# Mutating a minibinder against a transposase IS200-like protein

The target, a transposase IS200-like domain-containing protein from Bacteroidota: MSNTKAILSSDRIYHIYNRANGNELLFKTEDNYRYFLQKYDSYISLIADKYCYCLMPNHFHFLVKVKGENDLTENLRDKIRKDNHKDQTGFINLSGLVSCQFSNLFNAYSKAFNKQQNRKGSLFIRPFKRKQVTDEQYLKKLVHYIHYNPVEAGLAKNPEYWKFSSYKSFVSKQTTKLKRADVISWFDDLDNFIYCHQHPPTLTGIEKHIHL

The starting binder, 73 residues long: SEKKKKLKEILEILEKIGEEEFEDDFLGFQGQLKKLGLPVKIEAEDLIDPDYPNFPKIRKKMIKMIKEELAKL

The site lay on target helices, around Y35 and Q38, with charged D31, R34, K39 and D41 nearby and a second stretch supplying A112, K115 and Q116. The binder approached it with helix 2, helix 3 and the loop between them. All structures and outcomes here are computed predictions, untested by experiment.

## Step 1: D to S at 24, Q to H at 30, G to F at 31

Three helix 2 residues changed together. Binder D24 had bonded to target Y35 and K39, binder Q30 had hydrogen-bonded to target D31 and Q116, and binder G31 had grazed that glutamine. The mutations likely made a far looser binder than the start. No reliable complex emerged, and no single mutation could be blamed.

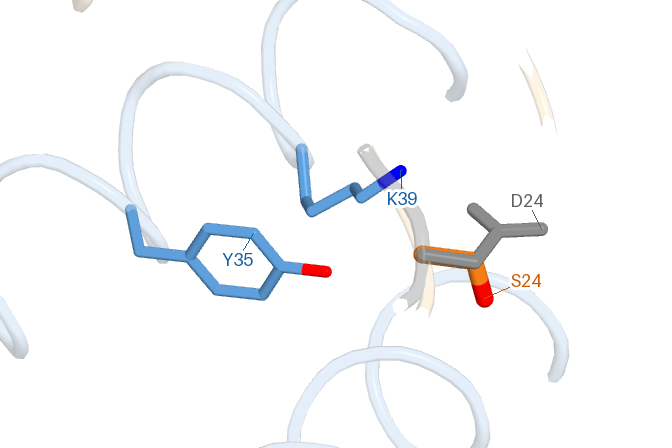
D to S at position 24 on the earlier pose, near target Y35 and K39, with the old side chain gray, the new orange and target residues blue. Each close-up shows one of several predicted models, with close polar atoms joined by dashes; the text counts only contacts that most of the models share.

## Step 2: L to V at 27, D to Q at 49, F to N at 55

Binder L27 had rested against target Y35, A112 and Q116, binder D49 had brushed target T175, and binder F55 had covered target Y35 and Q38. With all three replaced, predicted engagement was much worse. The binder's placement became uncertain, perhaps because two hydrophobic contacts were cut back at once.

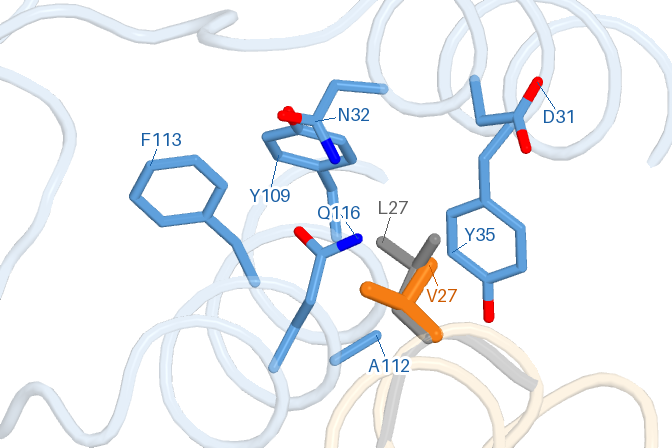
L to V at position 27 on the earlier pose, near target Y35, A112 and Q116.

## Step 3: D to S at 24, F to K at 26, F to H at 55

Binder D24, F26 and F55 had all contacted target Y35. When they were mutated, computed binding went down sharply. No dependable pose remained, which suggested that polar groups were poor substitutes for phenyl rings around this tyrosine.

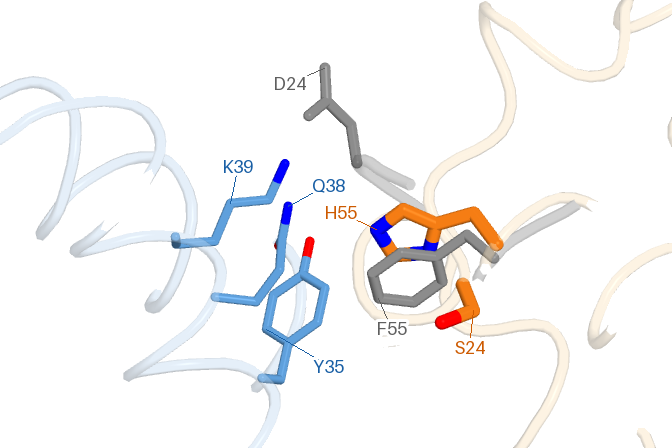
D to S at position 24 and F to H at position 55 on the earlier pose, with target Y35, Q38 and K39.

## Step 4: D to E at 24

Binder D24 had formed a backbone hydrogen bond to target Y35 and a salt bridge with target K39. With glutamate there, predicted affinity held about steady, and the mutation was not kept. Binder E24 only skimmed target Y35 and A112, so the original bonds seemed dispensable.

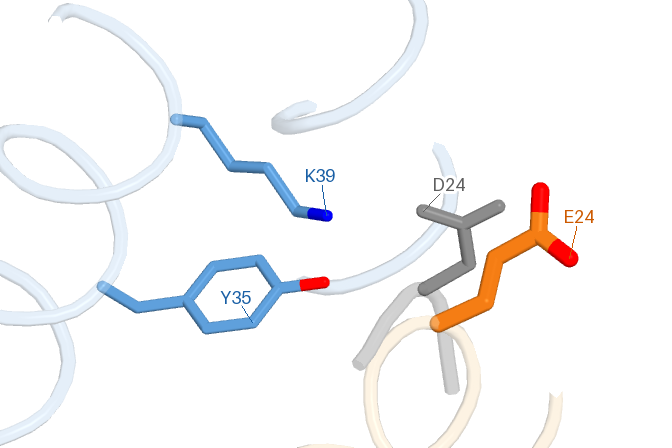
D to E at position 24, with target Y35 and K39.

## Step 5: G to A at 28

Binder G28 had lain just within reach of target A112, K115 and Q116. After the change to alanine, expected affinity was lower. The complex was poorly defined; possibly the gap was too narrow for a methyl group.

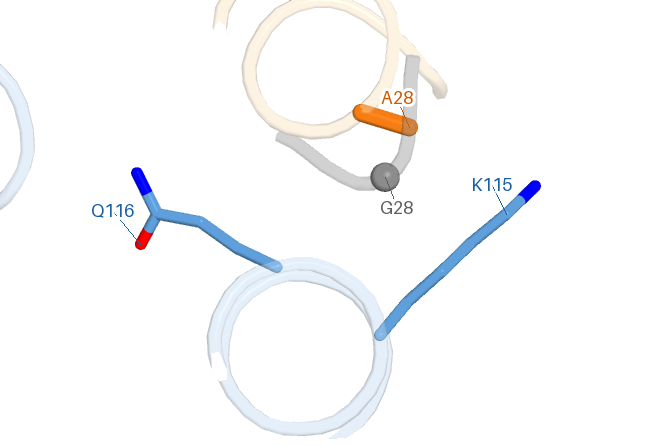
G to A at position 28, with target K115 and Q116.

## Step 6: F to I at 26

Binder F26, in helix 2, had leaned on target Y35. Isoleucine likely made the binder much looser. It could not be placed reliably, suggesting that a flat ring suited the tyrosine better than a branched chain.

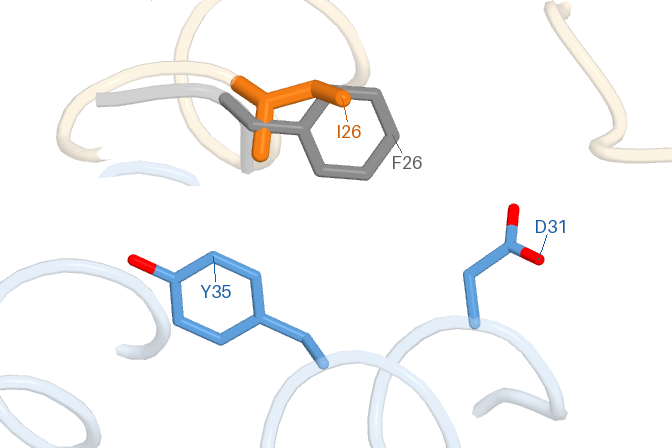
F to I at position 26, with target D31 and Y35.

## Step 7: D to Y at 24

Binder D24, the partner of target Y35 and K39, became tyrosine. The target was predicted to be engaged less well. No trustworthy pose was found. Since glutamate had been tolerated, ring bulk or lost negative charge may have been responsible.

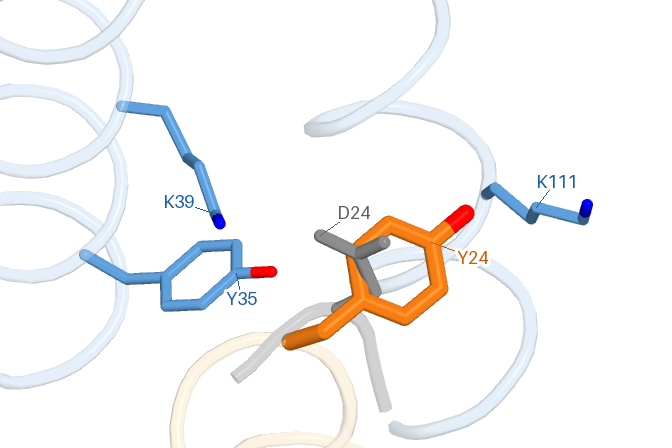
D to Y at position 24, with target Y35, K39 and K111.

## Step 8: D to E at 24, D to N at 25, P to F at 53

Binder D24 had bonded to target Y35 and K39, binder D25 had grazed target Y35 and K115, and binder P53, in the loop, had touched target Q38. With these mutations, predicted binding went up greatly, and all three were carried forward in the best design so far.

Binder F53 spread across target D31, R34, Y35 and Q38, with a backbone hydrogen bond to the last. Binder N25 and Y52 gained hydrogen bonds to target K115 and D41, respectively, while binder I42 lost its bond to target D31. Binder E24 made only light contact and had been neutral alone, so the broader packing, the new bonds or both probably helped.

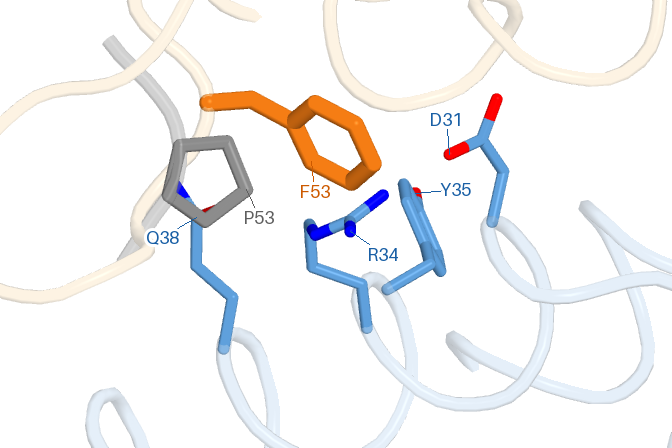
P to F at position 53, with target D31, R34, Y35 and Q38.

## Step 9: F to Y at 53

Binder F53 had covered target D31, R34, Y35 and Q38. When the binder carried tyrosine instead, modelled affinity fell steeply from the best design so far. Yet the ring kept those contacts and added hydrogen bonding to target D31. Burying the hydroxyl may have cost more than the bonding repaid.

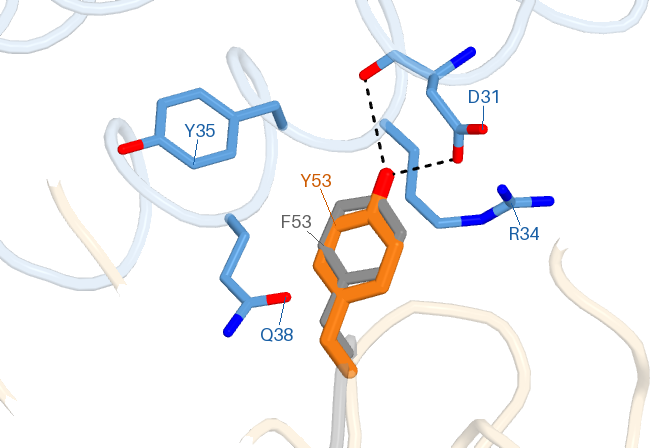
F to Y at position 53, with target D31, R34, Y35 and Q38.

## Step 10: F to N at 55

Binder F55, in helix 3, had lain against target Y35 and Q38. After mutation to asparagine, predicted affinity was far lower. No convincing complex formed, probably because a small amide could not replace the ring's nonpolar surface.

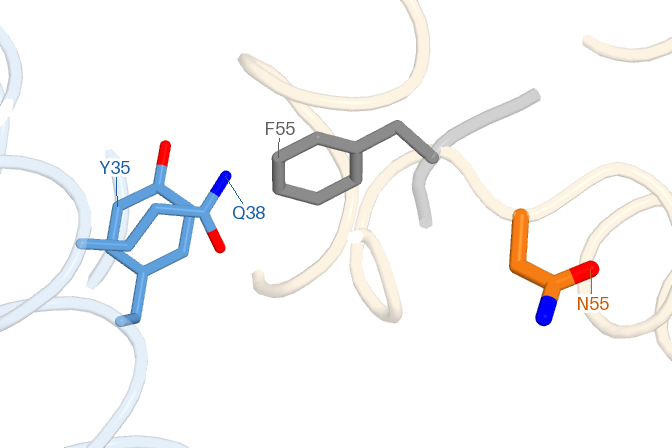
F to N at position 55, with target Y35 and Q38.

## Step 11: E to R at 23, Y to M at 52, F to A at 53

Binder E23 had made a backbone hydrogen bond to target Y35, binder Y52 had contacted target Q38, D41 and K177, and binder F53 had covered the patch around target Y35. The replacements likely loosened binding greatly. The pose became unreliable, plausibly through losing both loop rings, though the charge reversal may have contributed.

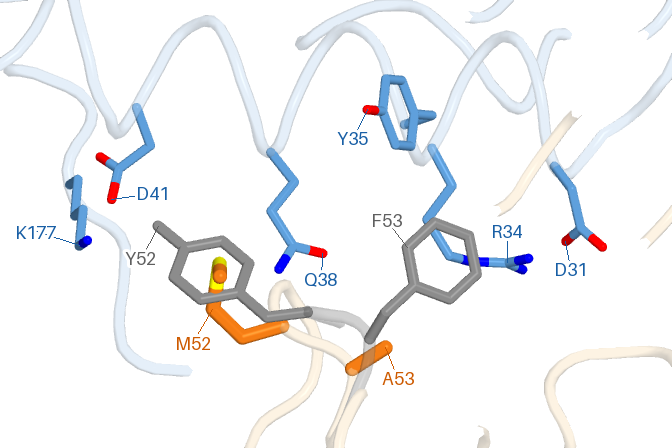
Y to M at position 52 and F to A at position 53 on the earlier pose, near target Y35, Q38 and D41.

## Step 12: E to D at 23, L to M at 27, F to L at 55

Binder E23, L27 and F55 had each met target Y35. With the mutations in place, computed engagement was far worse. Binder D23 gained a salt bridge with target K39, and binder M27 additionally reached target N32, Y109 and F113. However, binder L55 only grazed target Q38, and binder Y52 lost its bond to target D41. The losses apparently outweighed the gains.

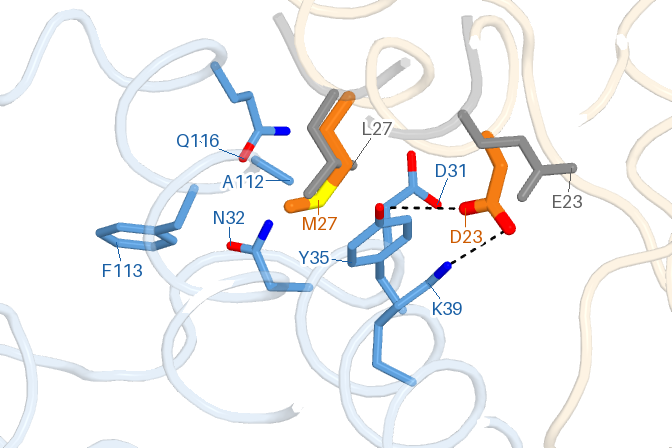
L to M at position 27 and E to D at position 23, near target Y35, K39 and F113.

## Step 13: G to A at 31

Binder G31, in helix 2, had no lasting target contact. With alanine there, predicted binding went up, and the mutation joined the best design so far. The new methyl rested on target Q116. It probably filled a small gap, and may also have steadied the helix.

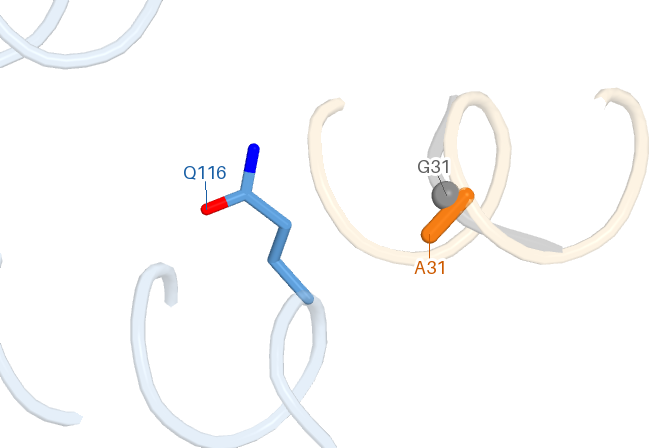
G to A at position 31, with target Q116.

## Step 14: F to I at 26, A to V at 31, F to L at 53

Binder F26 and F53 had both met target Y35, and binder A31 had touched target Q116. With all three changed, expected affinity fell heavily. Binder I26 still reached target Y35, but binder V31 hardly met target Q116 and binder L53 lost target D31 and Q38. The isoleucine, damaging alone earlier, may have sufficed.

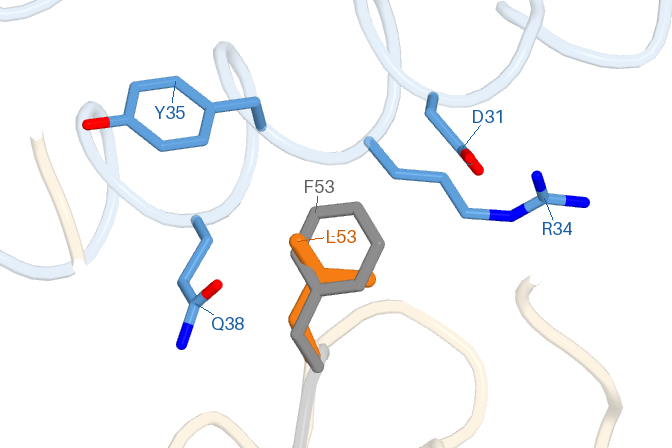
F to L at position 53, with target D31, R34, Y35 and Q38.

## Step 15: P to D at 50

Binder P50, in the loop, had made no persistent target contact. After mutation to aspartate, predicted affinity was about the same, and proline was retained. The aspartate found no steady partner either, which probably explained the indifference.

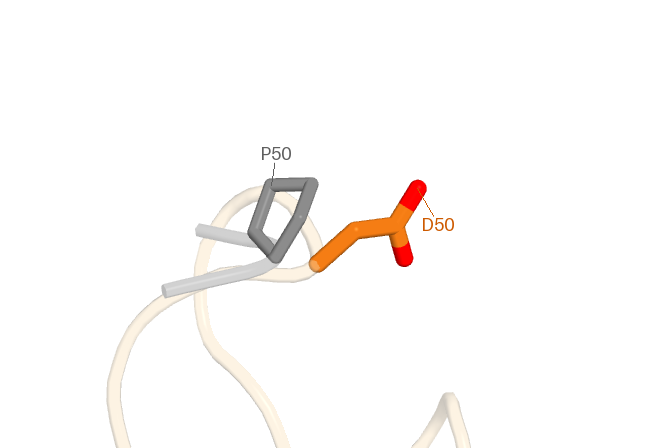
P to D at position 50, with no target residue close enough to draw.

## Step 16: E to D at 24, F to M at 26, F to I at 53

Binder E24 had brushed target Y35, A112 and K115, while binder F26 and F53 had pressed on that tyrosine. The mutations likely made a much looser binder. Binder D24 regained its salt bridge with target K39, but binder M26 only skimmed target Y35, and binder I53 kept just a backbone bond to target Q38. Charge pairing seemingly could not replace aromatic packing.

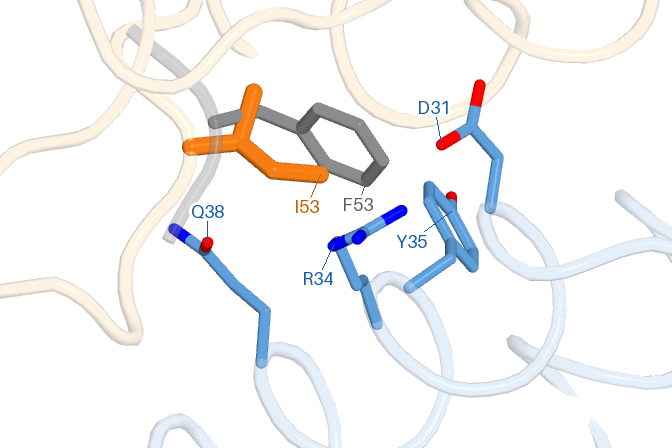
F to I at position 53, with target D31, R34, Y35 and Q38.

## Step 17: F to I at 53

Here only binder F53 changed, the residue spanning target D31, R34, Y35 and Q38. With isoleucine in place, modelled engagement was far worse. Binder I53 touched only target Q38, suggesting that hydrophobicity without the ring's reach was insufficient.

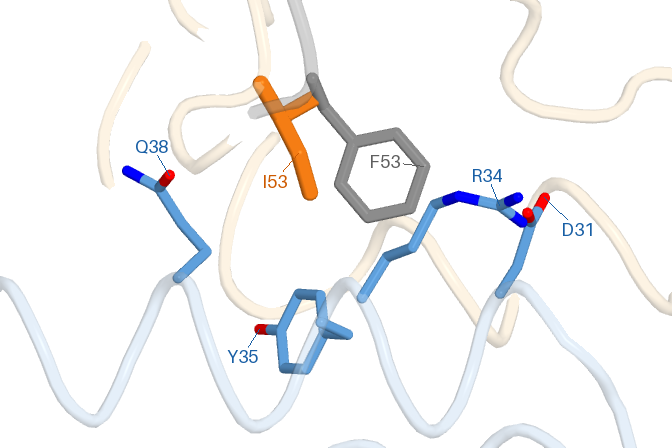
F to I at position 53, beside target D31, R34, Y35 and Q38.

## Step 18: I to N at 17, A to G at 31, F to K at 53

Binder I17, in a loop, had no stable target contact, whereas binder A31 had touched target Q116 and binder F53 the patch around target Y35. On mutating all three, predicted binding dropped sharply. The pose shifted, and none of the new residues held the target. Losing the ring and methyl was a plausible cause, though neither was isolated here.

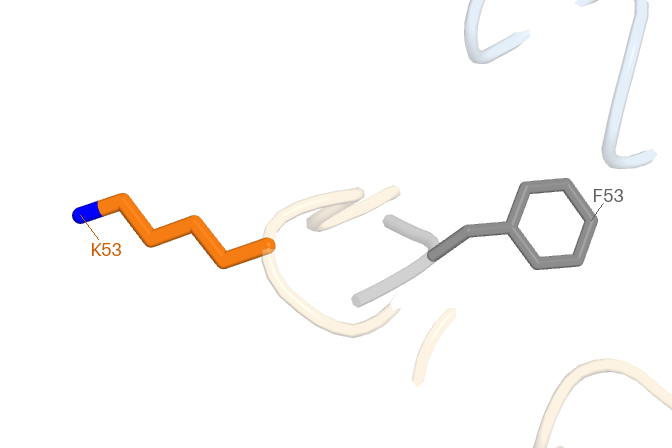
F to K at position 53, with the old binder laid onto the new pose and no target residue close enough to draw.

## The final design and what the target favored

The best design overall: SEKKKKLKEILEILEKIGEEEFEENFLGFQAQLKKLGLPVKIEAEDLIDPDYFNFPKIRKKMIKMIKEELAKL

It carried D to E at position 24, D to N at position 25, G to A at position 31 and P to F at position 53. Its modelled interface was confident, and its predicted binding far better than the start's.

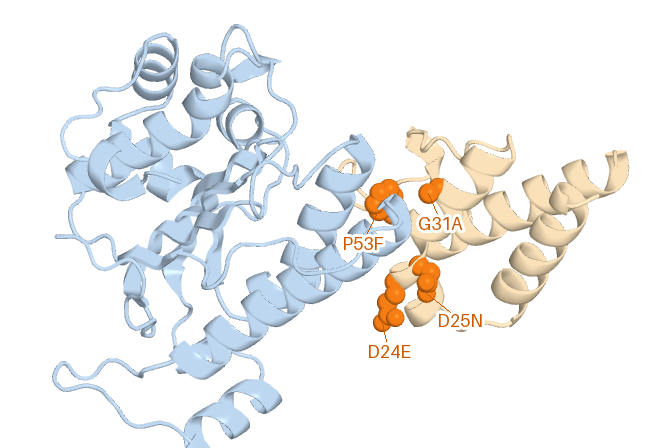
The final complex, with the target pale blue, the binder pale orange and side chains differing from the start as orange spheres.

The predictions favored phenylalanines at binder positions 26, 53 and 55, gathered around target Y35, and an alanine at binder position 31 against target Q116. Binder L27 linked target Y35 to A112 and Q116. Around this core, binder E23, N25, Q30 and Y52 made polar contacts with target K39, K115, D31 and D41, respectively, although none of these, nor the leucine, was mutated alone. Binder position 24 accepted either acid, and position 50 either proline or aspartate.

The predictions argued against alanine at binder position 28, tyrosine at 24 or 53, and trading the core rings for aliphatic or polar side chains, even when the variant gained a hydrogen bond or salt bridge.